# Sequence changes in a minibinder against a DUF3515 domain-containing protein

The target is a DUF3515 domain-containing protein from *Wenjunlia vitaminophila*. The binder is an 85-residue helical minibinder. All structures and outcomes here are computed; no assay was run.

The site poses a mixed chemical problem. One part is a loop running from D80 to E91, rich in proline and aromatic residues (P81, Y82, Y86, P88) and dotted with acids. Nearby lies D99, another acid. The opposite edge is basic, with R117 and R150 beside the greasy L151. A binder must therefore offer flat nonpolar surface, hydrogen bonds and charges of both signs, each in its proper place.

Target sequence: MLCAVAAPALAGCFPTALEVQPPSPQGPAAELCRALHVALPKTVDGDRARDVEPDSPYTAAWGDPAVVLRCGTELPPVLDPYGDAYDPTTEAVGVEGVDWLPEQEADGVRFTTVGRRALVQVWVPKPPGAEVTAPLVDLATAVRRTVPTRL

Starting binder sequence: MRALAAALLARFRGSAGGRWIRLHLEQFVARHEEIEDPEEWRRSAQDYIAVFAARFEERLPPEKAGDVRALLELMEEVVRERLAQ

In the starting model, the binder's helix 2 spans the site. R19 pairs with the target's D99, W20 hydrogen-bonds to the backbone of P88, and E26, V29 and A30 lie near G115, R150 and L151. Helix 3 covers the proline and tyrosine loop through Y48, V51, F52, R55, F56 and R59. Helix 1 touches L151 and the two arginines. This design is the first baseline.

## Trial 1: R55W

R55W, on helix 3, outperformed the baseline in silico and became the new baseline. R55 had hydrogen-bonded to the backbone of the target's P81 and G83 while resting against Y86. W55 gave up those bonds but covered Y86, P88 and T89. A likely reason is that a broad aromatic ring suits this proline and tyrosine surface. The gain came despite the loss of R59's hydrogen bond to the backbone of Y86.

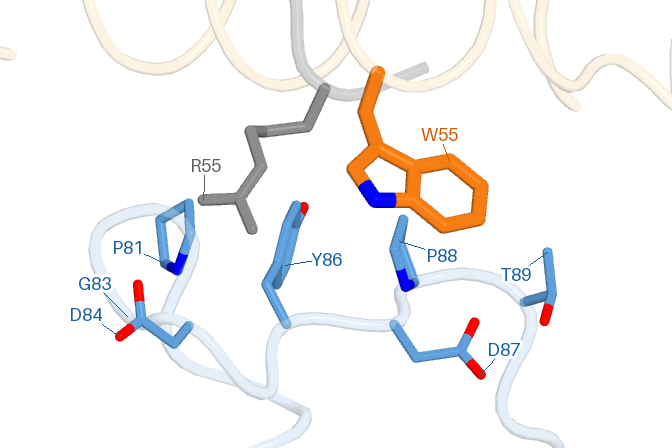
Close-up of R55W, with the old side chain gray, the new one orange and the target's P81, G83, D84, Y86, D87, P88 and T89 blue. Throughout, dashed lines are the polar contacts of just the one model drawn; some don't hold up in repeat predictions, and the text doesn't count them.

## Trial 2: R31V/V51M

R31V on helix 2 and V51M on helix 3 were tried together, and the pair ranked lower; the baseline stayed. R31 had lain against the target's Y82, whereas V31 made no lasting contact. M51 kept P81 and added Y82. Hydrogen bonds from D47 and from the backbone of Y48 to Y82 also vanished. The shorter V31 perhaps could not reach Y82, but the trial does not separate the two changes.

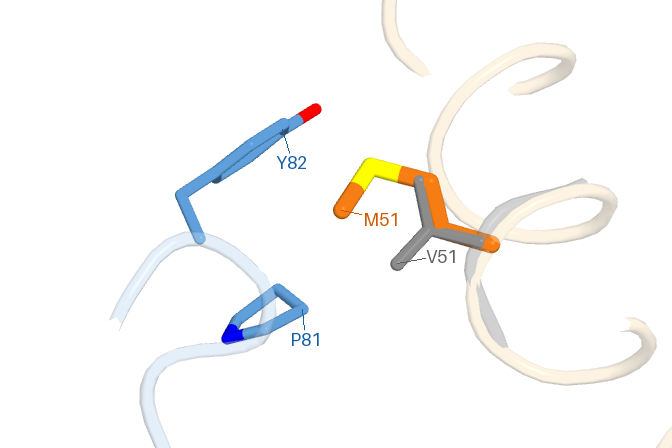
Close-up of V51M, with the target's P81 and Y82.

## Trial 3: R19E/A30G

With R19E and A30G, both on helix 2, computed binding went down, and the baseline was kept. R19 had formed a salt bridge with the target's D99 and also touched A92. E19 instead placed a negative charge near that acid, so repulsion is a plausible cause. G30 lost most of A30's contact with R150, and its share of the predicted loss is unknown.

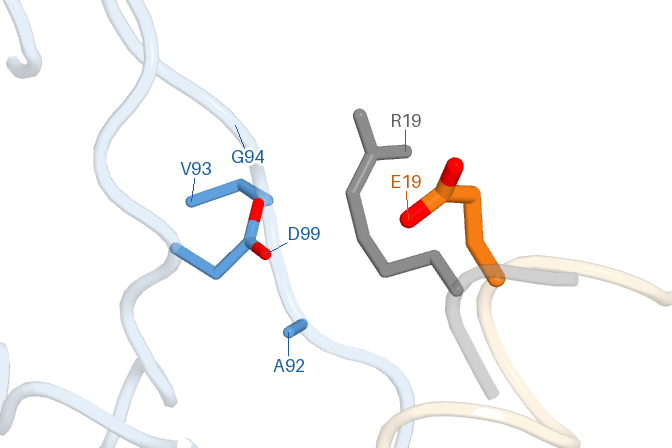
Close-up of R19E, with the target's A92, V93, G94 and D99.

## Trial 4: A5M/W20F/Q27H

A5M on helix 1, joined by W20F and Q27H on helix 2, was predicted to bind far worse, so the baseline remained. M5 still touched the target's L151, and H27 still met L79 while adding L75. The clearest contact change was at position 20: W20 had hydrogen-bonded to the backbone of P88 and lain against P88 and E91, while F20 only grazed the loop. Phenylalanine's lack of a polar ring group may have contributed, though the three changes were not tested apart.

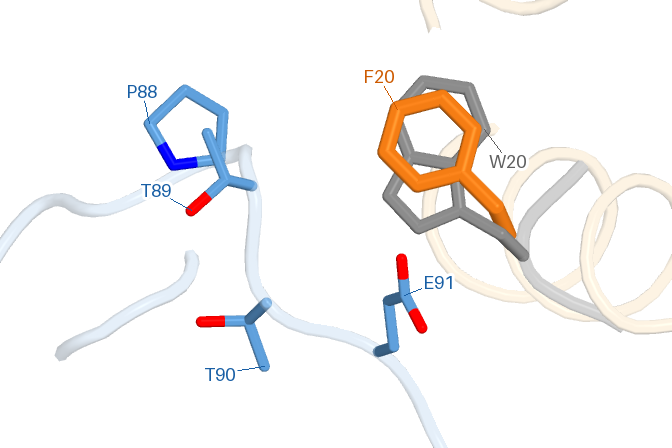
Close-up of W20F, with the target's P88, T89, T90 and E91.

## Trial 5: R22E

R22E, a single change on helix 2, left the predicted ranking about level, and the baseline was not replaced. R22 had only skimmed the target's T149 and L151, and E22 made no lasting contact. Even a reversal of charge probably mattered little because there was so little contact to lose.

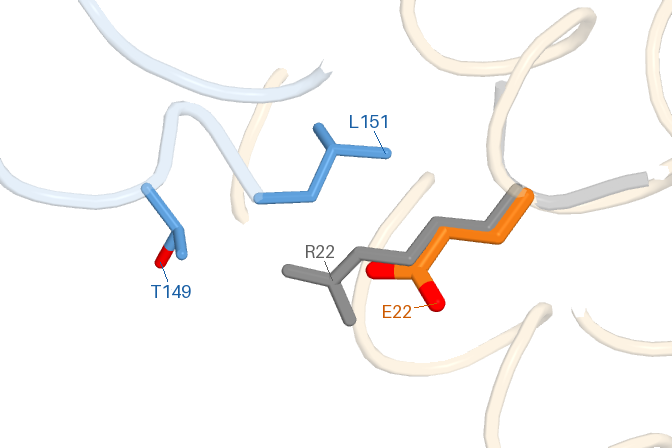
Close-up of R22E, with the target's T149 and L151.

## Trial 6: R19Q/Y48K/F56M

R19Q on helix 2, with Y48K and F56M on helix 3, underperformed badly in silico; the baseline stood. In the baseline, R19 paired with the target's D99, Y48 lay against P81 and F56 covered P88 and T89. The model of the triple variant was too uncertain for its new contacts to be read. The set removed a positive charge and two aromatic rings, any of which might have mattered, and the result cannot be assigned to one position.

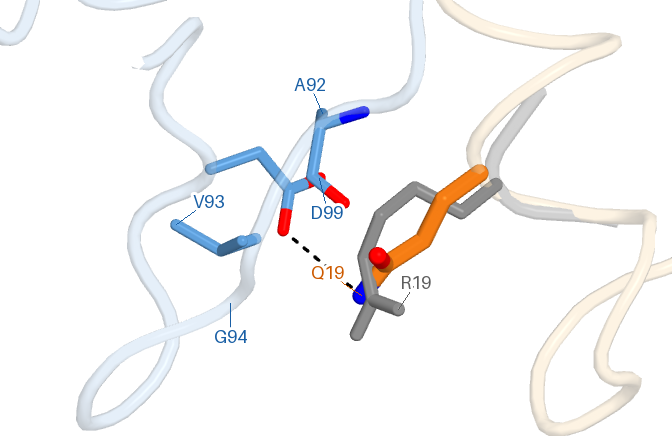
Close-up of R19Q, with the target's A92, V93, G94 and D99.

## Trial 7: R19K/E26L

R19K and E26L, both on helix 2, together ranked lower than the baseline, which was retained. K19 preserved the salt bridge with the target's D99 but lost the contact with A92. L26 still touched L151, yet E26's hydrogen bond to the backbone of G115 was gone. A nonpolar leucine side chain cannot replace that bond, which may explain part of the predicted loss.

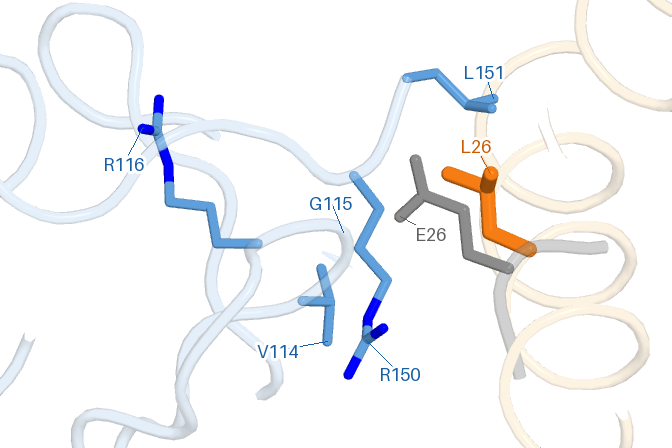
Close-up of E26L, with the target's V114, G115, R116, R150 and L151.

## Trial 8: L25I

L25I, alone on helix 2, was predicted to bind about as well as the baseline, which did not change. L25 had rested on the target's L151, and I25 touched it only lightly. The two side chains are similar in size and equally nonpolar, which fits the small effect.

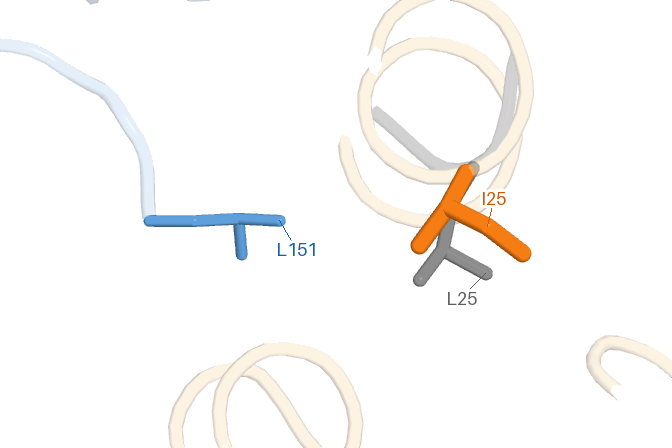
Close-up of L25I, with the target's L151.

## Trial 9: A30V/F52W

A30V on helix 2 and F52W on helix 3 made a pair that underperformed in silico, leaving the baseline in place. V30 held on to the target's R150. F52 had lain firmly against P88, but W52 met Y86 and P88 only in passing. The larger ring may have fitted poorly here, although A30V could also have contributed.

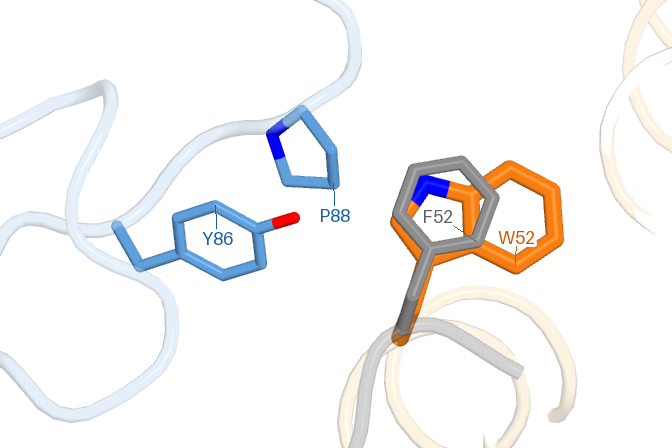
Close-up of F52W, with the target's Y86 and P88.

## Trial 10: L9V

L9V, on helix 1, made almost no difference to computed binding, and the baseline was kept. Both L9 and V9 had only slight contact with the target's L151. Trimming one nonpolar side chain to another at this lightly used position would be expected to cost little.

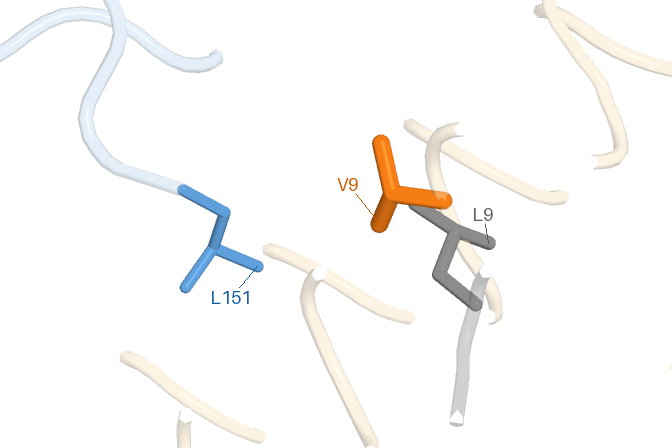
Close-up of L9V, with the target's L151.

## Trial 11: E33Q/F52M

E33Q, in a loop, and F52M, on helix 3, gave a predicted ranking close to the baseline's, so nothing was carried forward. E33 had formed a salt bridge with the target's R150; Q33 kept contact without the charge. M52 left P88 and lay against P81 and Y86 instead. The exchange of neighbors at position 52 may have balanced the lost charge pair, but the two effects were not separated.

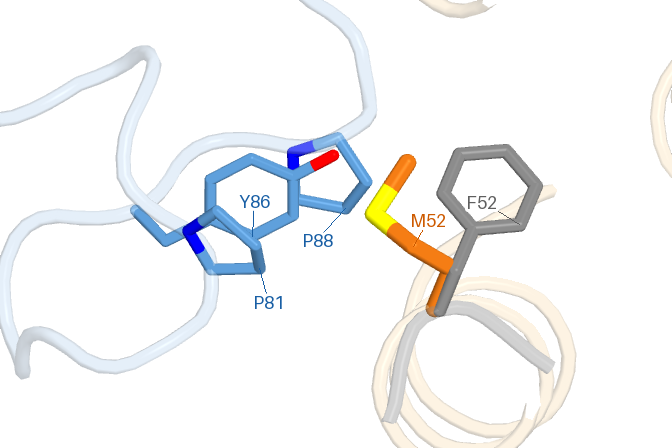
Close-up of F52M, with the target's P81, Y86 and P88.

## Trial 12: W20H/W55D

W20H on helix 2 and W55D on helix 3 together ranked far lower, and the baseline remained. W20 had used P88 and E91 on the target, while W55 had covered Y86, P88 and T89. No dependable binding pose emerged for the variant, so its contacts cannot be described. The pair removed two large aromatic surfaces from the same loop, a reasonable but unisolated explanation.

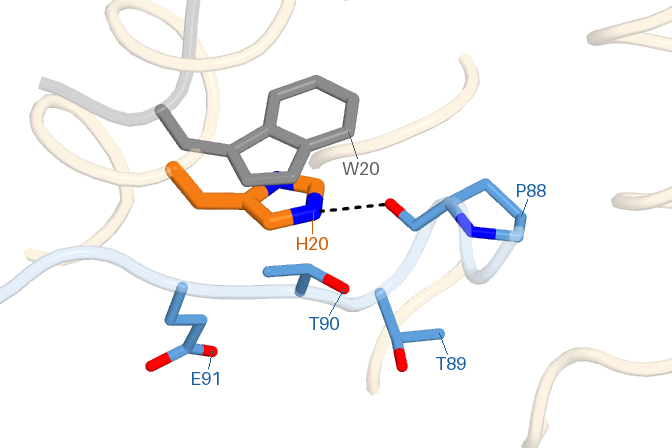
Close-up of W20H, with the target's P88, T89, T90 and E91.

## Trial 13: F52R

F52R, the only change made, was predicted to bind far worse than the baseline, which stayed. F52 had rested on the target's P88 from helix 3. With R52, the modelled complex lost its reliable placement. A positive charge probably suits this position poorly, though without a trustworthy pose the contacts cannot show how it does harm.

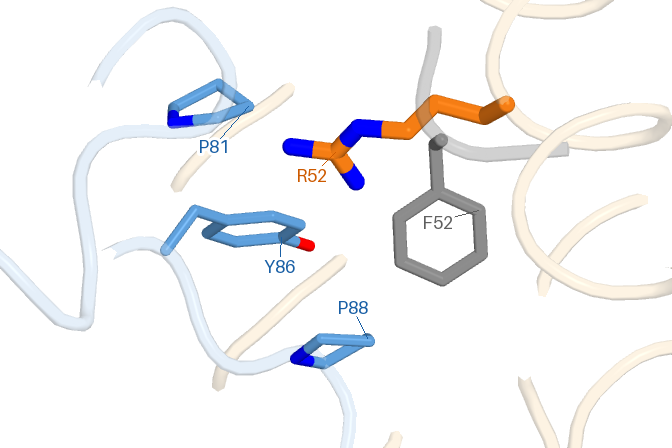
Close-up of F52R, with the target's P81, Y86 and P88.

## Trial 14: E26D/F52Q

E26D on helix 2 and F52Q on helix 3 were combined, and computed binding went up; both changes entered the new baseline. D26 retained the hydrogen bond to the backbone of the target's G115 and gained a salt bridge with R150. Q52 exchanged F52's contact with P88 for a hydrogen bond to Y86. Opposite charge at one position and neutral polarity at the other offer plausible reasons, but the credit is shared.

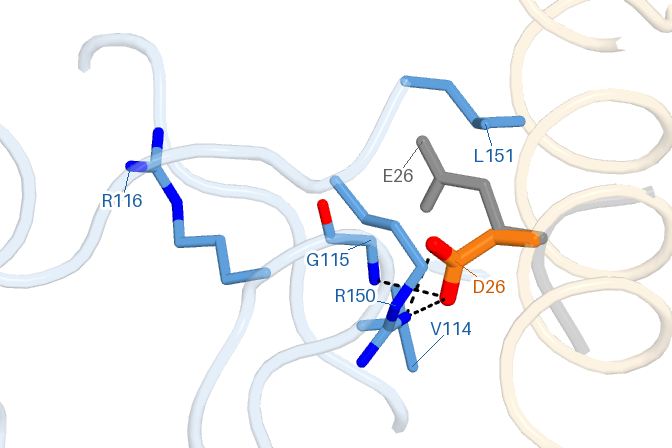
Close-up of E26D, with the target's V114, G115, R116, R150 and L151.

## Trial 15: R2S

R2S, a single change on helix 1, neither raised nor lowered the predicted ranking appreciably, and the baseline held. R2 had touched the target's R150 while sitting near R117 as well, a crowd of like charges. S2 made no lasting contact. Relief from that repulsion may have offset the lost contact.

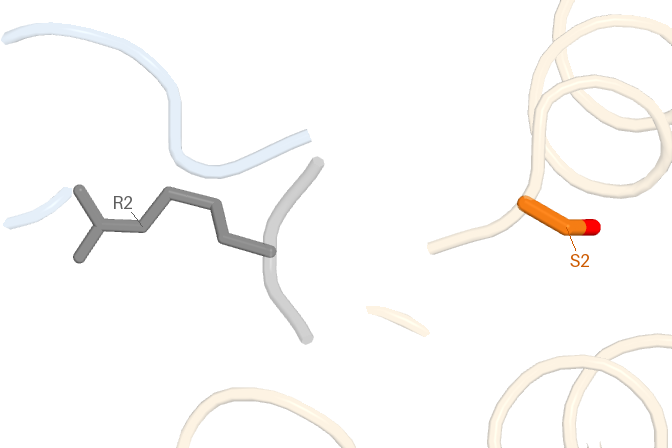
Close-up of R2S, with the old binder laid onto the new pose and no target residue close enough to be drawn.

## Trial 16: A6K

A6K, also on helix 1, performed about the same as the baseline in silico and was not adopted. Both A6 and K6 lay against the target's L151, though V29 lost its own contact there. Lysine's long carbon chain can still meet a nonpolar neighbor, which may be why the change was tolerated.

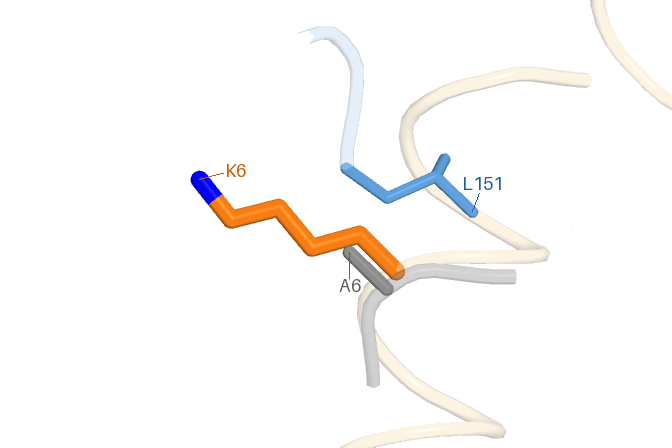
Close-up of A6K, with the target's L151.

## Trial 17: R2K/L9E/F56L

R2K and L9E on helix 1, with F56L on helix 3, left computed binding roughly unchanged; the baseline was retained. K2 and E9 had no lasting target contact, while L56 kept F56's place against the target's P88. Leucine's nonpolar character probably helped preserve that contact. The near-even result describes the set, not each change.

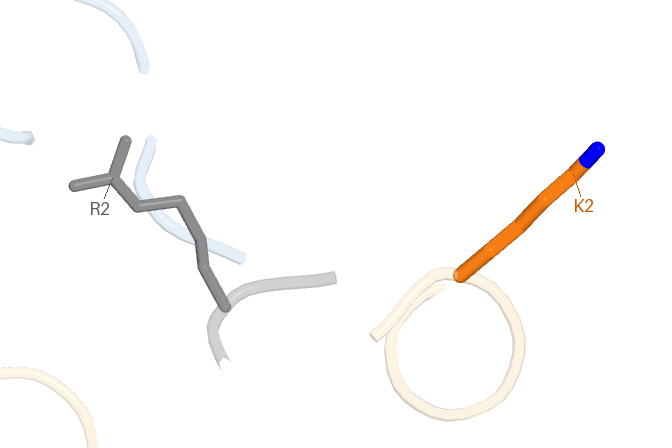
Close-up of R2K, with the old binder laid onto the new pose and no target residue close enough to be drawn.

## Trial 18: H24Y/W55R/V68A

H24Y on helix 2, W55R on helix 3 and V68A on helix 4 together outperformed the baseline in silico, and all three were carried forward. Y24 kept the target's P88, added L79 and Y86, and hydrogen-bonded to the backbone of T90 instead of P88. R55 restored a hydrogen bond to the backbone of P81 but gave up W55's contacts with P88 and T89. Position 68 touched nothing before or after. Tyrosine's ring and polar group suit this mixed surface, a likely but unisolated source of the gain.

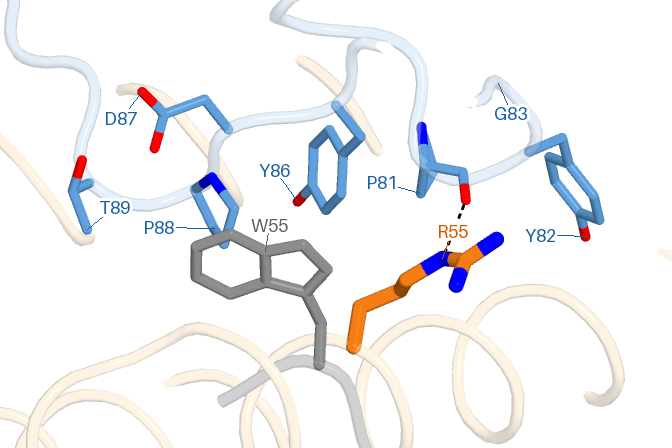
Close-up of W55R, with the target's P81, Y82, G83, Y86, D87, P88 and T89.

## The final design

The trial 18 design was the overall best, with a predicted ranking far above the start. It differs from the starting sequence by H24Y, E26D, F52Q and V68A; position 55 is arginine again.

Final binder sequence: MRALAAALLARFRGSAGGRWIRLYLDQFVARHEEIEDPEEWRRSAQDYIAVQAARFEERLPPEKAGDARALLELMEEVVRERLAQ

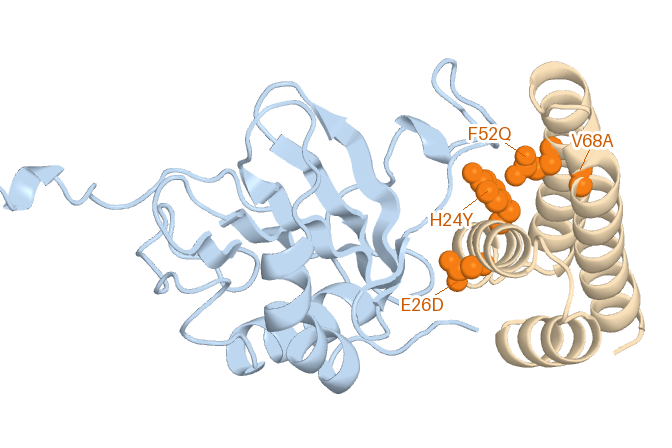
The whole final complex, with the target pale blue, the binder pale orange and the side chains that differ from the start shown as orange spheres.

## What this target wants from a binder

The predictions favor a helix 2 that carries several kinds of chemistry. Position 19 should keep arginine to face D99: glutamate, glutamine and lysine all appeared in lower-ranked sets, though never alone. Position 20 favors tryptophan, with the same caution. Tyrosine at 24 and aspartate at 26 belong to improved sets, the latter pairing with R150.

On helix 3, position 52 favors a neutral side chain able to meet Y86. Glutamine appeared in a gain and methionine in a near-even result, while arginine alone was strongly disfavored. Position 55 accepted either tryptophan or arginine, depending on its surroundings; aspartate appeared only in a much weaker pair. Position 56 seems to want a nonpolar contact with P88, which leucine could also supply.

The L151 edge is more forgiving. Single changes at 2, 6, 9, 22 and 25 barely moved the predictions, so these positions offer room for other design needs. The main things to avoid are a negative charge facing D99, a positive charge at position 52, and the loss of aromatic cover over the P88 loop.